Client: My target is a bacterial methylated-DNA-[protein]-cysteine S-methyltransferase DNA binding domain-containing protein, or one domain of it: MSFSSAVIDIVRSIPRGSVASYGQIAIMAGNPRGARGVVWILRSSSRKYDLPWHRVLRVDGCIALRSGDGREEQISLLEAEGVPAPAGRVDMLTYRWNPRKMQNS

The starting design is an 84-residue minibinder: LSPRIRRIIRRLVRVARRQPGNVRRRTLRLLRRLAAAFAARDKDTALFTANDIFEVWEDNGVPVDELDRIMTQAFDQFFKELGQ

How does it sit?

Consultant: Every structure and outcome here is a computed prediction about the interface, not a measurement. Binder helices 3 and 4 surround target W40 with L47, A50, F54, M71, T72, F75 and F79. Salt bridges join binder E55 to target R33, binder E58 and D68 to target R36, and binder D76 to target R43. Binder D44 hydrogen-bonds to target F3 and S4.

Client: Each round mutates the best design so far, the parent. What does E58D+F79I do?

Consultant: Predicted affinity is much lower. On helix 3, binder D58 still pairs with target R36. On helix 4, isoleucine touches target S44 but loses the phenylalanine's contact with W40. That gap may matter, though either mutation could be responsible.

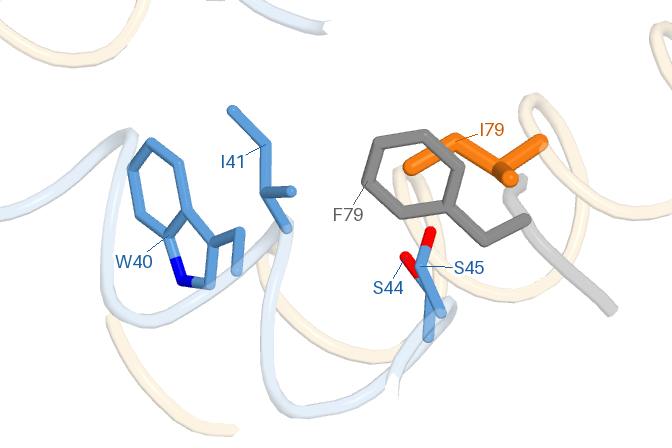
F79I beside target W40 and S44, with the old side chain gray, the new one orange and target residues blue. Only one of the repeated predictions is pictured each time, with dashes for its possible hydrogen bonds; some don't hold up in repeat predictions, and the text doesn't count them.

Client: And F79L+Q84L?

Consultant: By the model, it is far less likely to bind. Binder L79 retains target W40 and S44, while the terminal residue goes from resting against target K48 to grazing it. The contacts don't explain so large a drop.

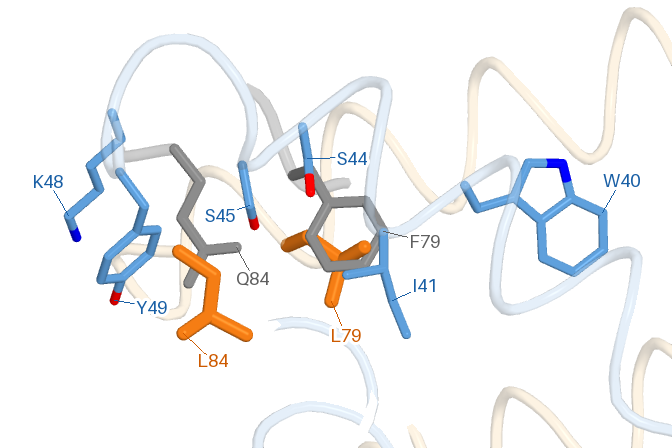
F79L+Q84L with target W40, S44 and K48.

Client: What about N51L+D68I?

Consultant: Modelled affinity falls sharply, and no reliable pose emerges. In the parent, binder N51 lies near target R33 and G34, and binder D68 pairs with target R36. Hydrophobic replacements may suit these polar surroundings poorly.

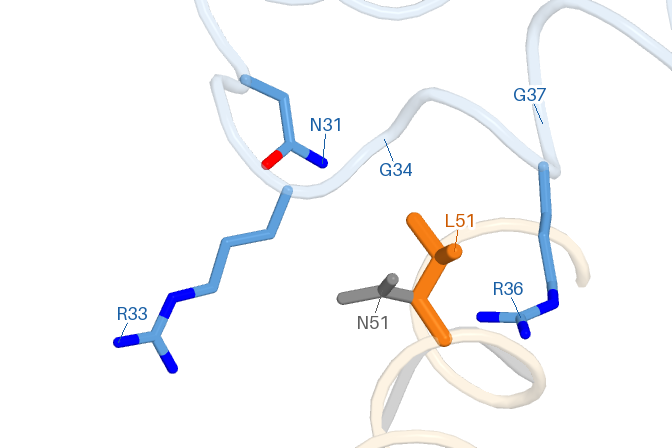
N51L laid onto the parent's pose, near target N31, R33 and R36.

Client: How does F78W fare?

Consultant: Predicted affinity is about the same, so the parent stays. Neither ring at this helix 4 position keeps contact with the target, and gains and losses elsewhere seem to balance.

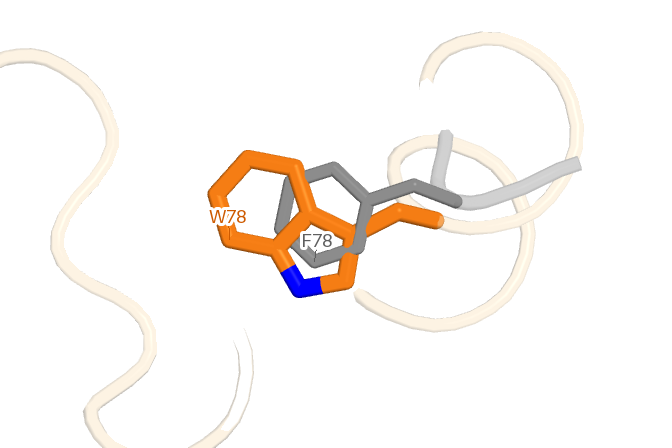
F78W, with no target residue close enough to draw.

Client: D68N+F75W, both on helix 4?

Consultant: Expected affinity is far lower. Asparagine gives up the salt bridge to target R36. Tryptophan adds a hydrogen bond to the backbone of target W40, but binder F79 loses touch with that residue. Lost charge or added bulk could be the cause.

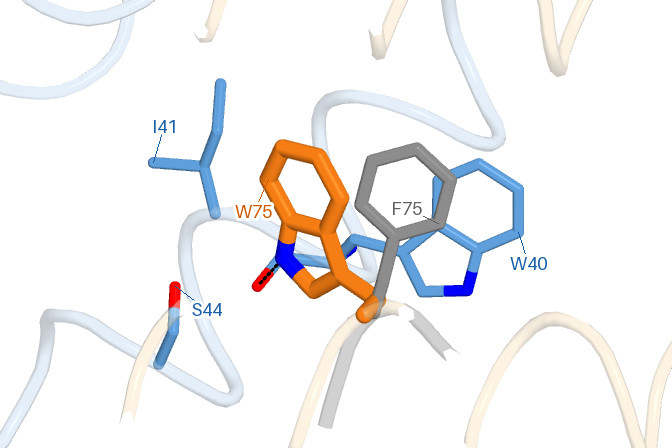
F75W beside target W40, I41 and S44.

Client: What happens with A50L?

Consultant: The model makes binding much less likely and cannot place the binder with confidence. The helix 3 alanine lies directly against target W40, probably leaving too little room for leucine.

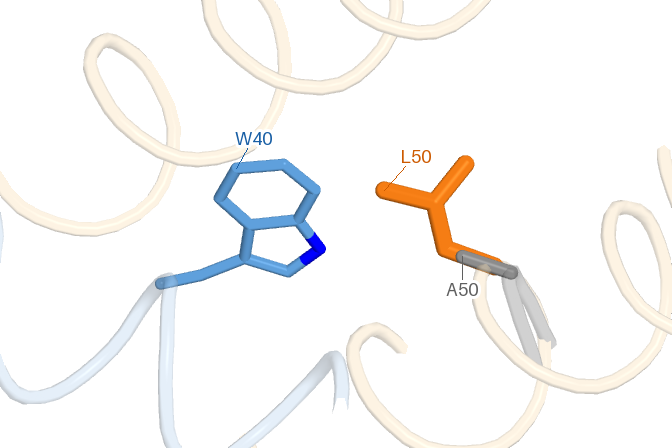
A50L next to target W40.

Client: And F75M?

Consultant: Predicted affinity is higher, making this the new parent. Methionine lies against target W40 as phenylalanine did. Binder F79 loses its contact there, while binder N51 gains a hydrogen bond to the backbone of target R33. A flexible side chain may let the helices settle differently.

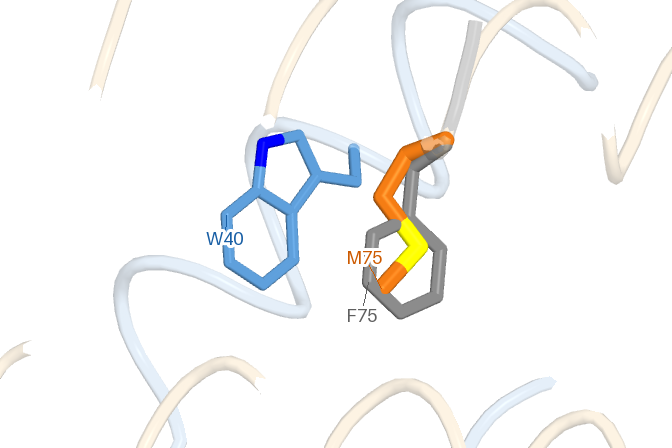
F75M next to target W40.

Client: What does K43H do on helix 3?

Consultant: It is less likely to bind, by the model. Histidine hydrogen-bonds to target S4, which lysine only brushed, but binder F48 loses contact with target N31. An added hydrogen bond need not be a net gain.

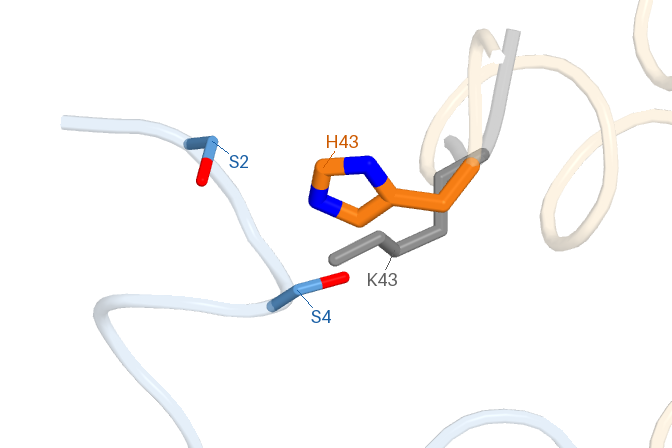
K43H with target S2 and S4.

Client: How about D44N+N51R?

Consultant: Computed affinity drops steeply, with no trustworthy pose. In the parent, binder D44 bonds to target S4 and the F3 backbone at the start of a helix, where negative charge is generally welcome. Asparagine removes that charge, while arginine puts a positive one near target R33. Either could hurt.

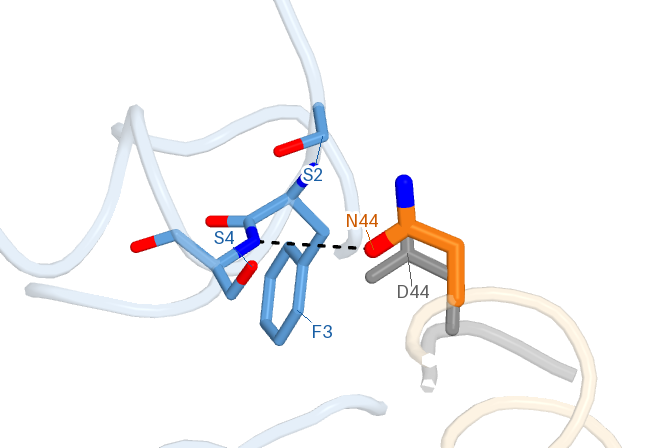
D44N with target S2, F3 and S4.

Client: And D44E+E58Q?

Consultant: Predicted affinity barely moves, and the parent stays. Binder E44 preserves the hydrogen bonds to target F3 and S4. Glutamine turns the salt bridge with target R36 into a hydrogen bond, perhaps offset by a new bridge from binder D59 to target R33.

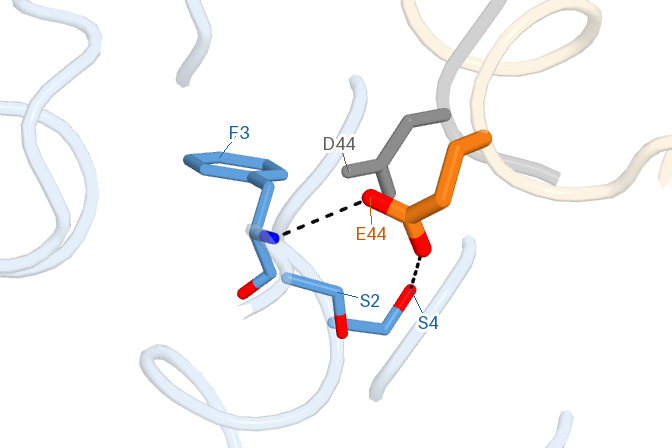
D44E with target S2, F3 and S4.

Client: What about A50W?

Consultant: Binding is far less likely in the model, which finds no dependable pose. Together with A50L, this suggests that the space against target W40 needs something as small as alanine.

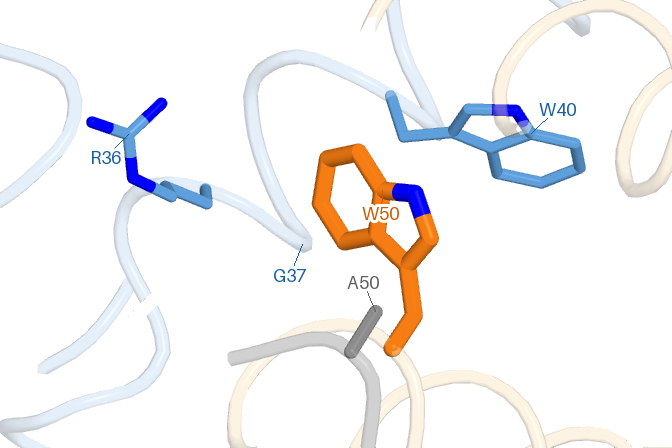
A50W near target R36, G37 and W40.

Client: V64A, on helix 4?

Consultant: Expected affinity is lower. Valine only skims target R36, and alanine makes no lasting target contact. So little changes that the cause is unclear; valine may support the binder's own packing.

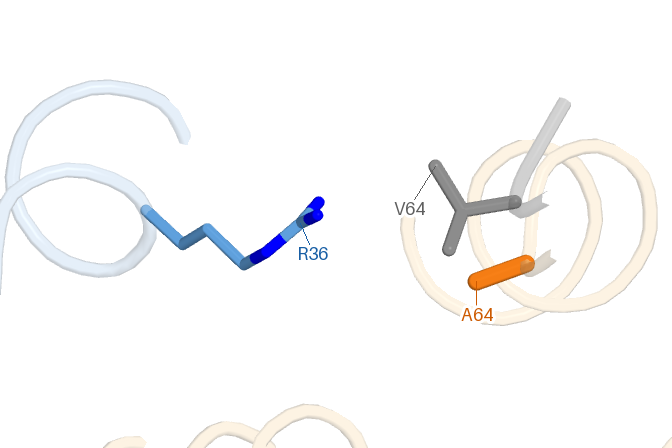
V64A near target R36.

Client: What comes of K43E+N51D?

Consultant: The model finds it more likely to bind, and it becomes the parent, with F75M retained. Binder E43 hydrogen-bonds to target S4, and position 51 switches its hydrogen bond from target R33's backbone to target N31. Binder D44 loses its bond to target S4, and binder D68 its salt bridge. Extra negative charge plausibly suits this arginine-rich face, but neither mutation can take sole credit.

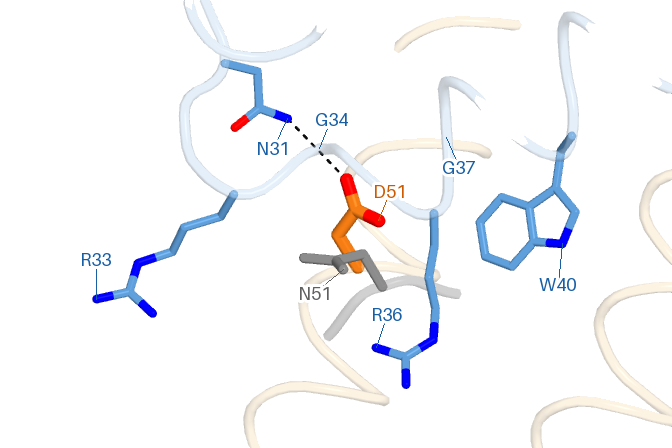
N51D among target N31, R33 and R36.

Client: And F54Y?

Consultant: Modelled affinity is essentially unchanged, so phenylalanine stays. Both rings rest against target R36 and W40 from helix 3, and the added hydroxyl finds no target partner.

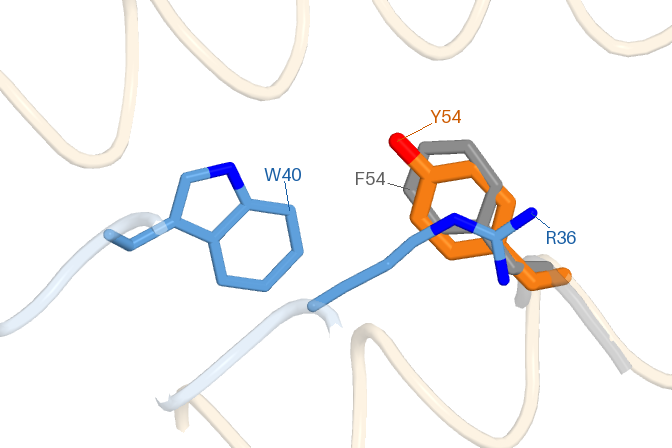
F54Y beside target R36 and W40.

Client: How does L47F+Q84L do?

Consultant: Its predicted affinity is much lower. On helix 3, binder F47 keeps target W40 and I41 and also reaches F3 and G37, while binder F48 loses target F3. The terminal leucine makes only glancing contacts. The larger ring may displace its neighbor, though its effect isn't isolated.

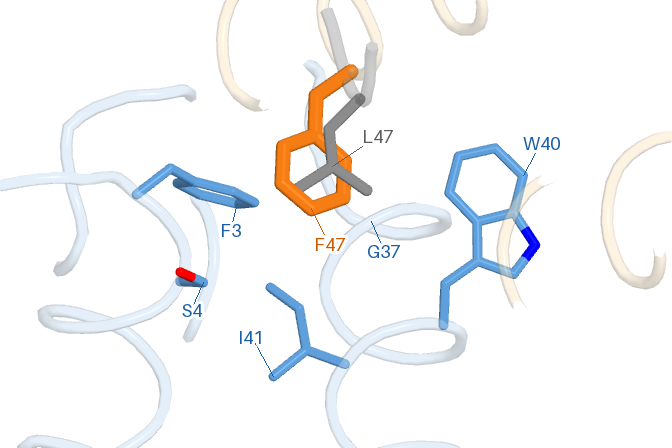
L47F among target F3, G37, W40 and I41.

Client: What about D76L+Q84L?

Consultant: By the model, it is about as likely to bind as the parent, which stays. On helix 4, binder L76 trades the salt bridge with target R43 for packing against target W40 and R43. Binder L84 again only skims the surface.

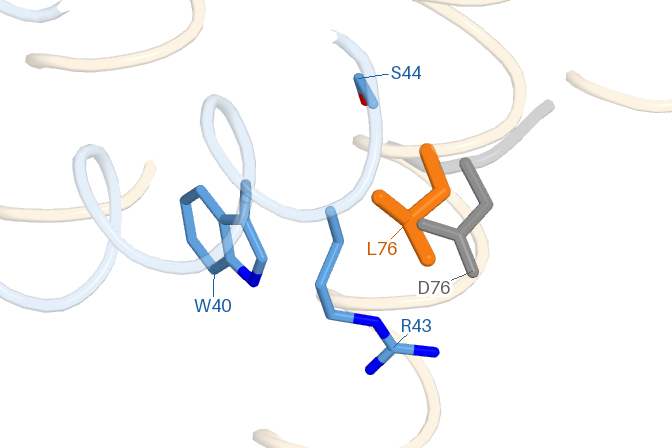
D76L with target W40, R43 and S44.

Client: And D76L alone?

Consultant: Predicted affinity is again level, and the mutation isn't kept. The same trade occurs, so packing may make up for the salt bridge. It also suggests Q84L contributes little in the previous round.

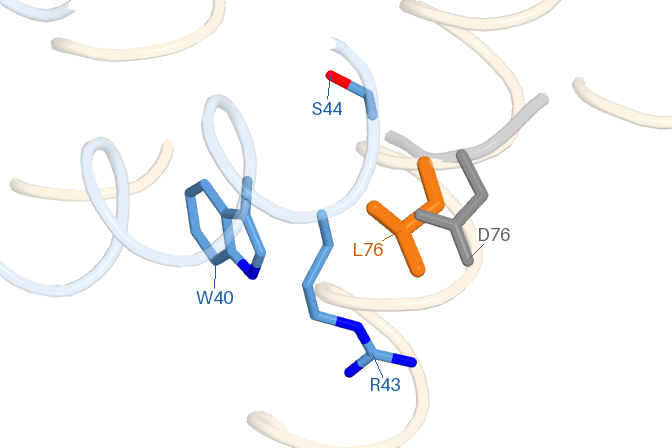
D76L beside target W40, R43 and S44.

Client: What does M75F+F79L do?

Consultant: Computed affinity is higher, and both mutations are kept. The restored binder F75 lies against target W40, and binder L79 reaches target W40 and S44, where the parent's phenylalanine touched only the serine. Ring and leucine may fit well together. Yet the same pair is predicted to fare far worse in the F79L+Q84L round, so the rest of the sequence appears to matter.

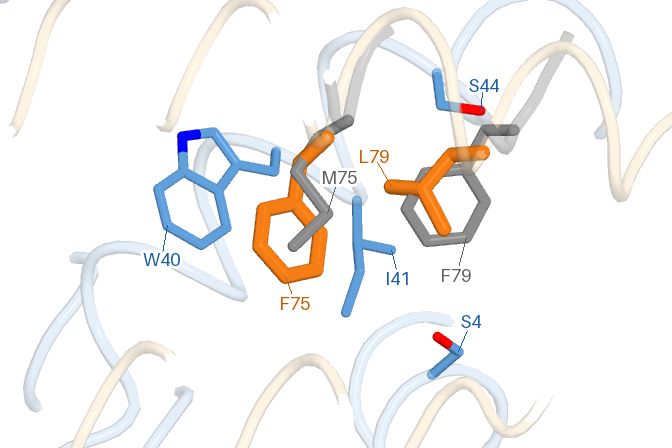
M75F+F79L with target W40, I41 and S44.

Client: Which design is best overall?

Consultant: That one, with far higher predicted affinity than the start and a confidently modelled interface. Its net mutations are K43E+N51D+F79L: LSPRIRRIIRRLVRVARRQPGNVRRRTLRLLRRLAAAFAARDEDTALFTADDIFEVWEDNGVPVDELDRIMTQAFDQFLKELGQ

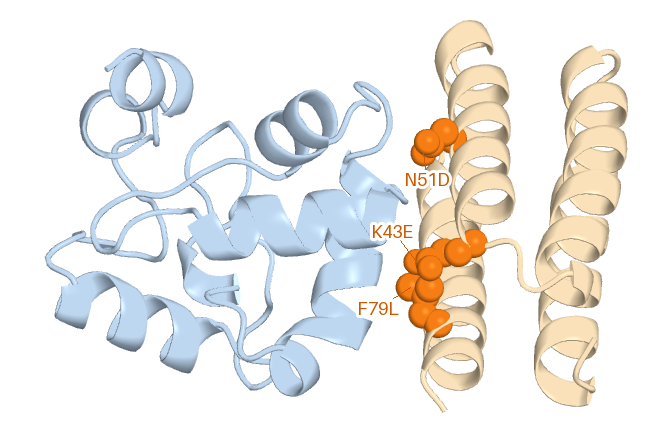
The whole final complex, with the target pale blue, the binder pale orange and side chains that differ from the start as orange spheres.

Client: So what does this target want from a binder?

Consultant: The predictions favor a snug hydrophobic pocket around target W40: binder L47, F54 and M71, a small A50, a hydrogen-bonding T72 and, in this background, F75 with L79. Around it they favor acidic side chains: binder E43 and D44 by target S2 to S4, and binder D51, E55 and E58 facing target N31, R33 and R36 respectively. Binder position 76 accepts aspartate or leucine, and 54 accepts tyrosine too.

They argue against enlarging binder A50, trimming V64 or placing histidine at 43. With less certainty, since the mutations come in pairs, they also disfavor bigger rings at 47 and 75, isoleucine at 79, leucine or arginine at 51, and removing the charge at 44 or 68.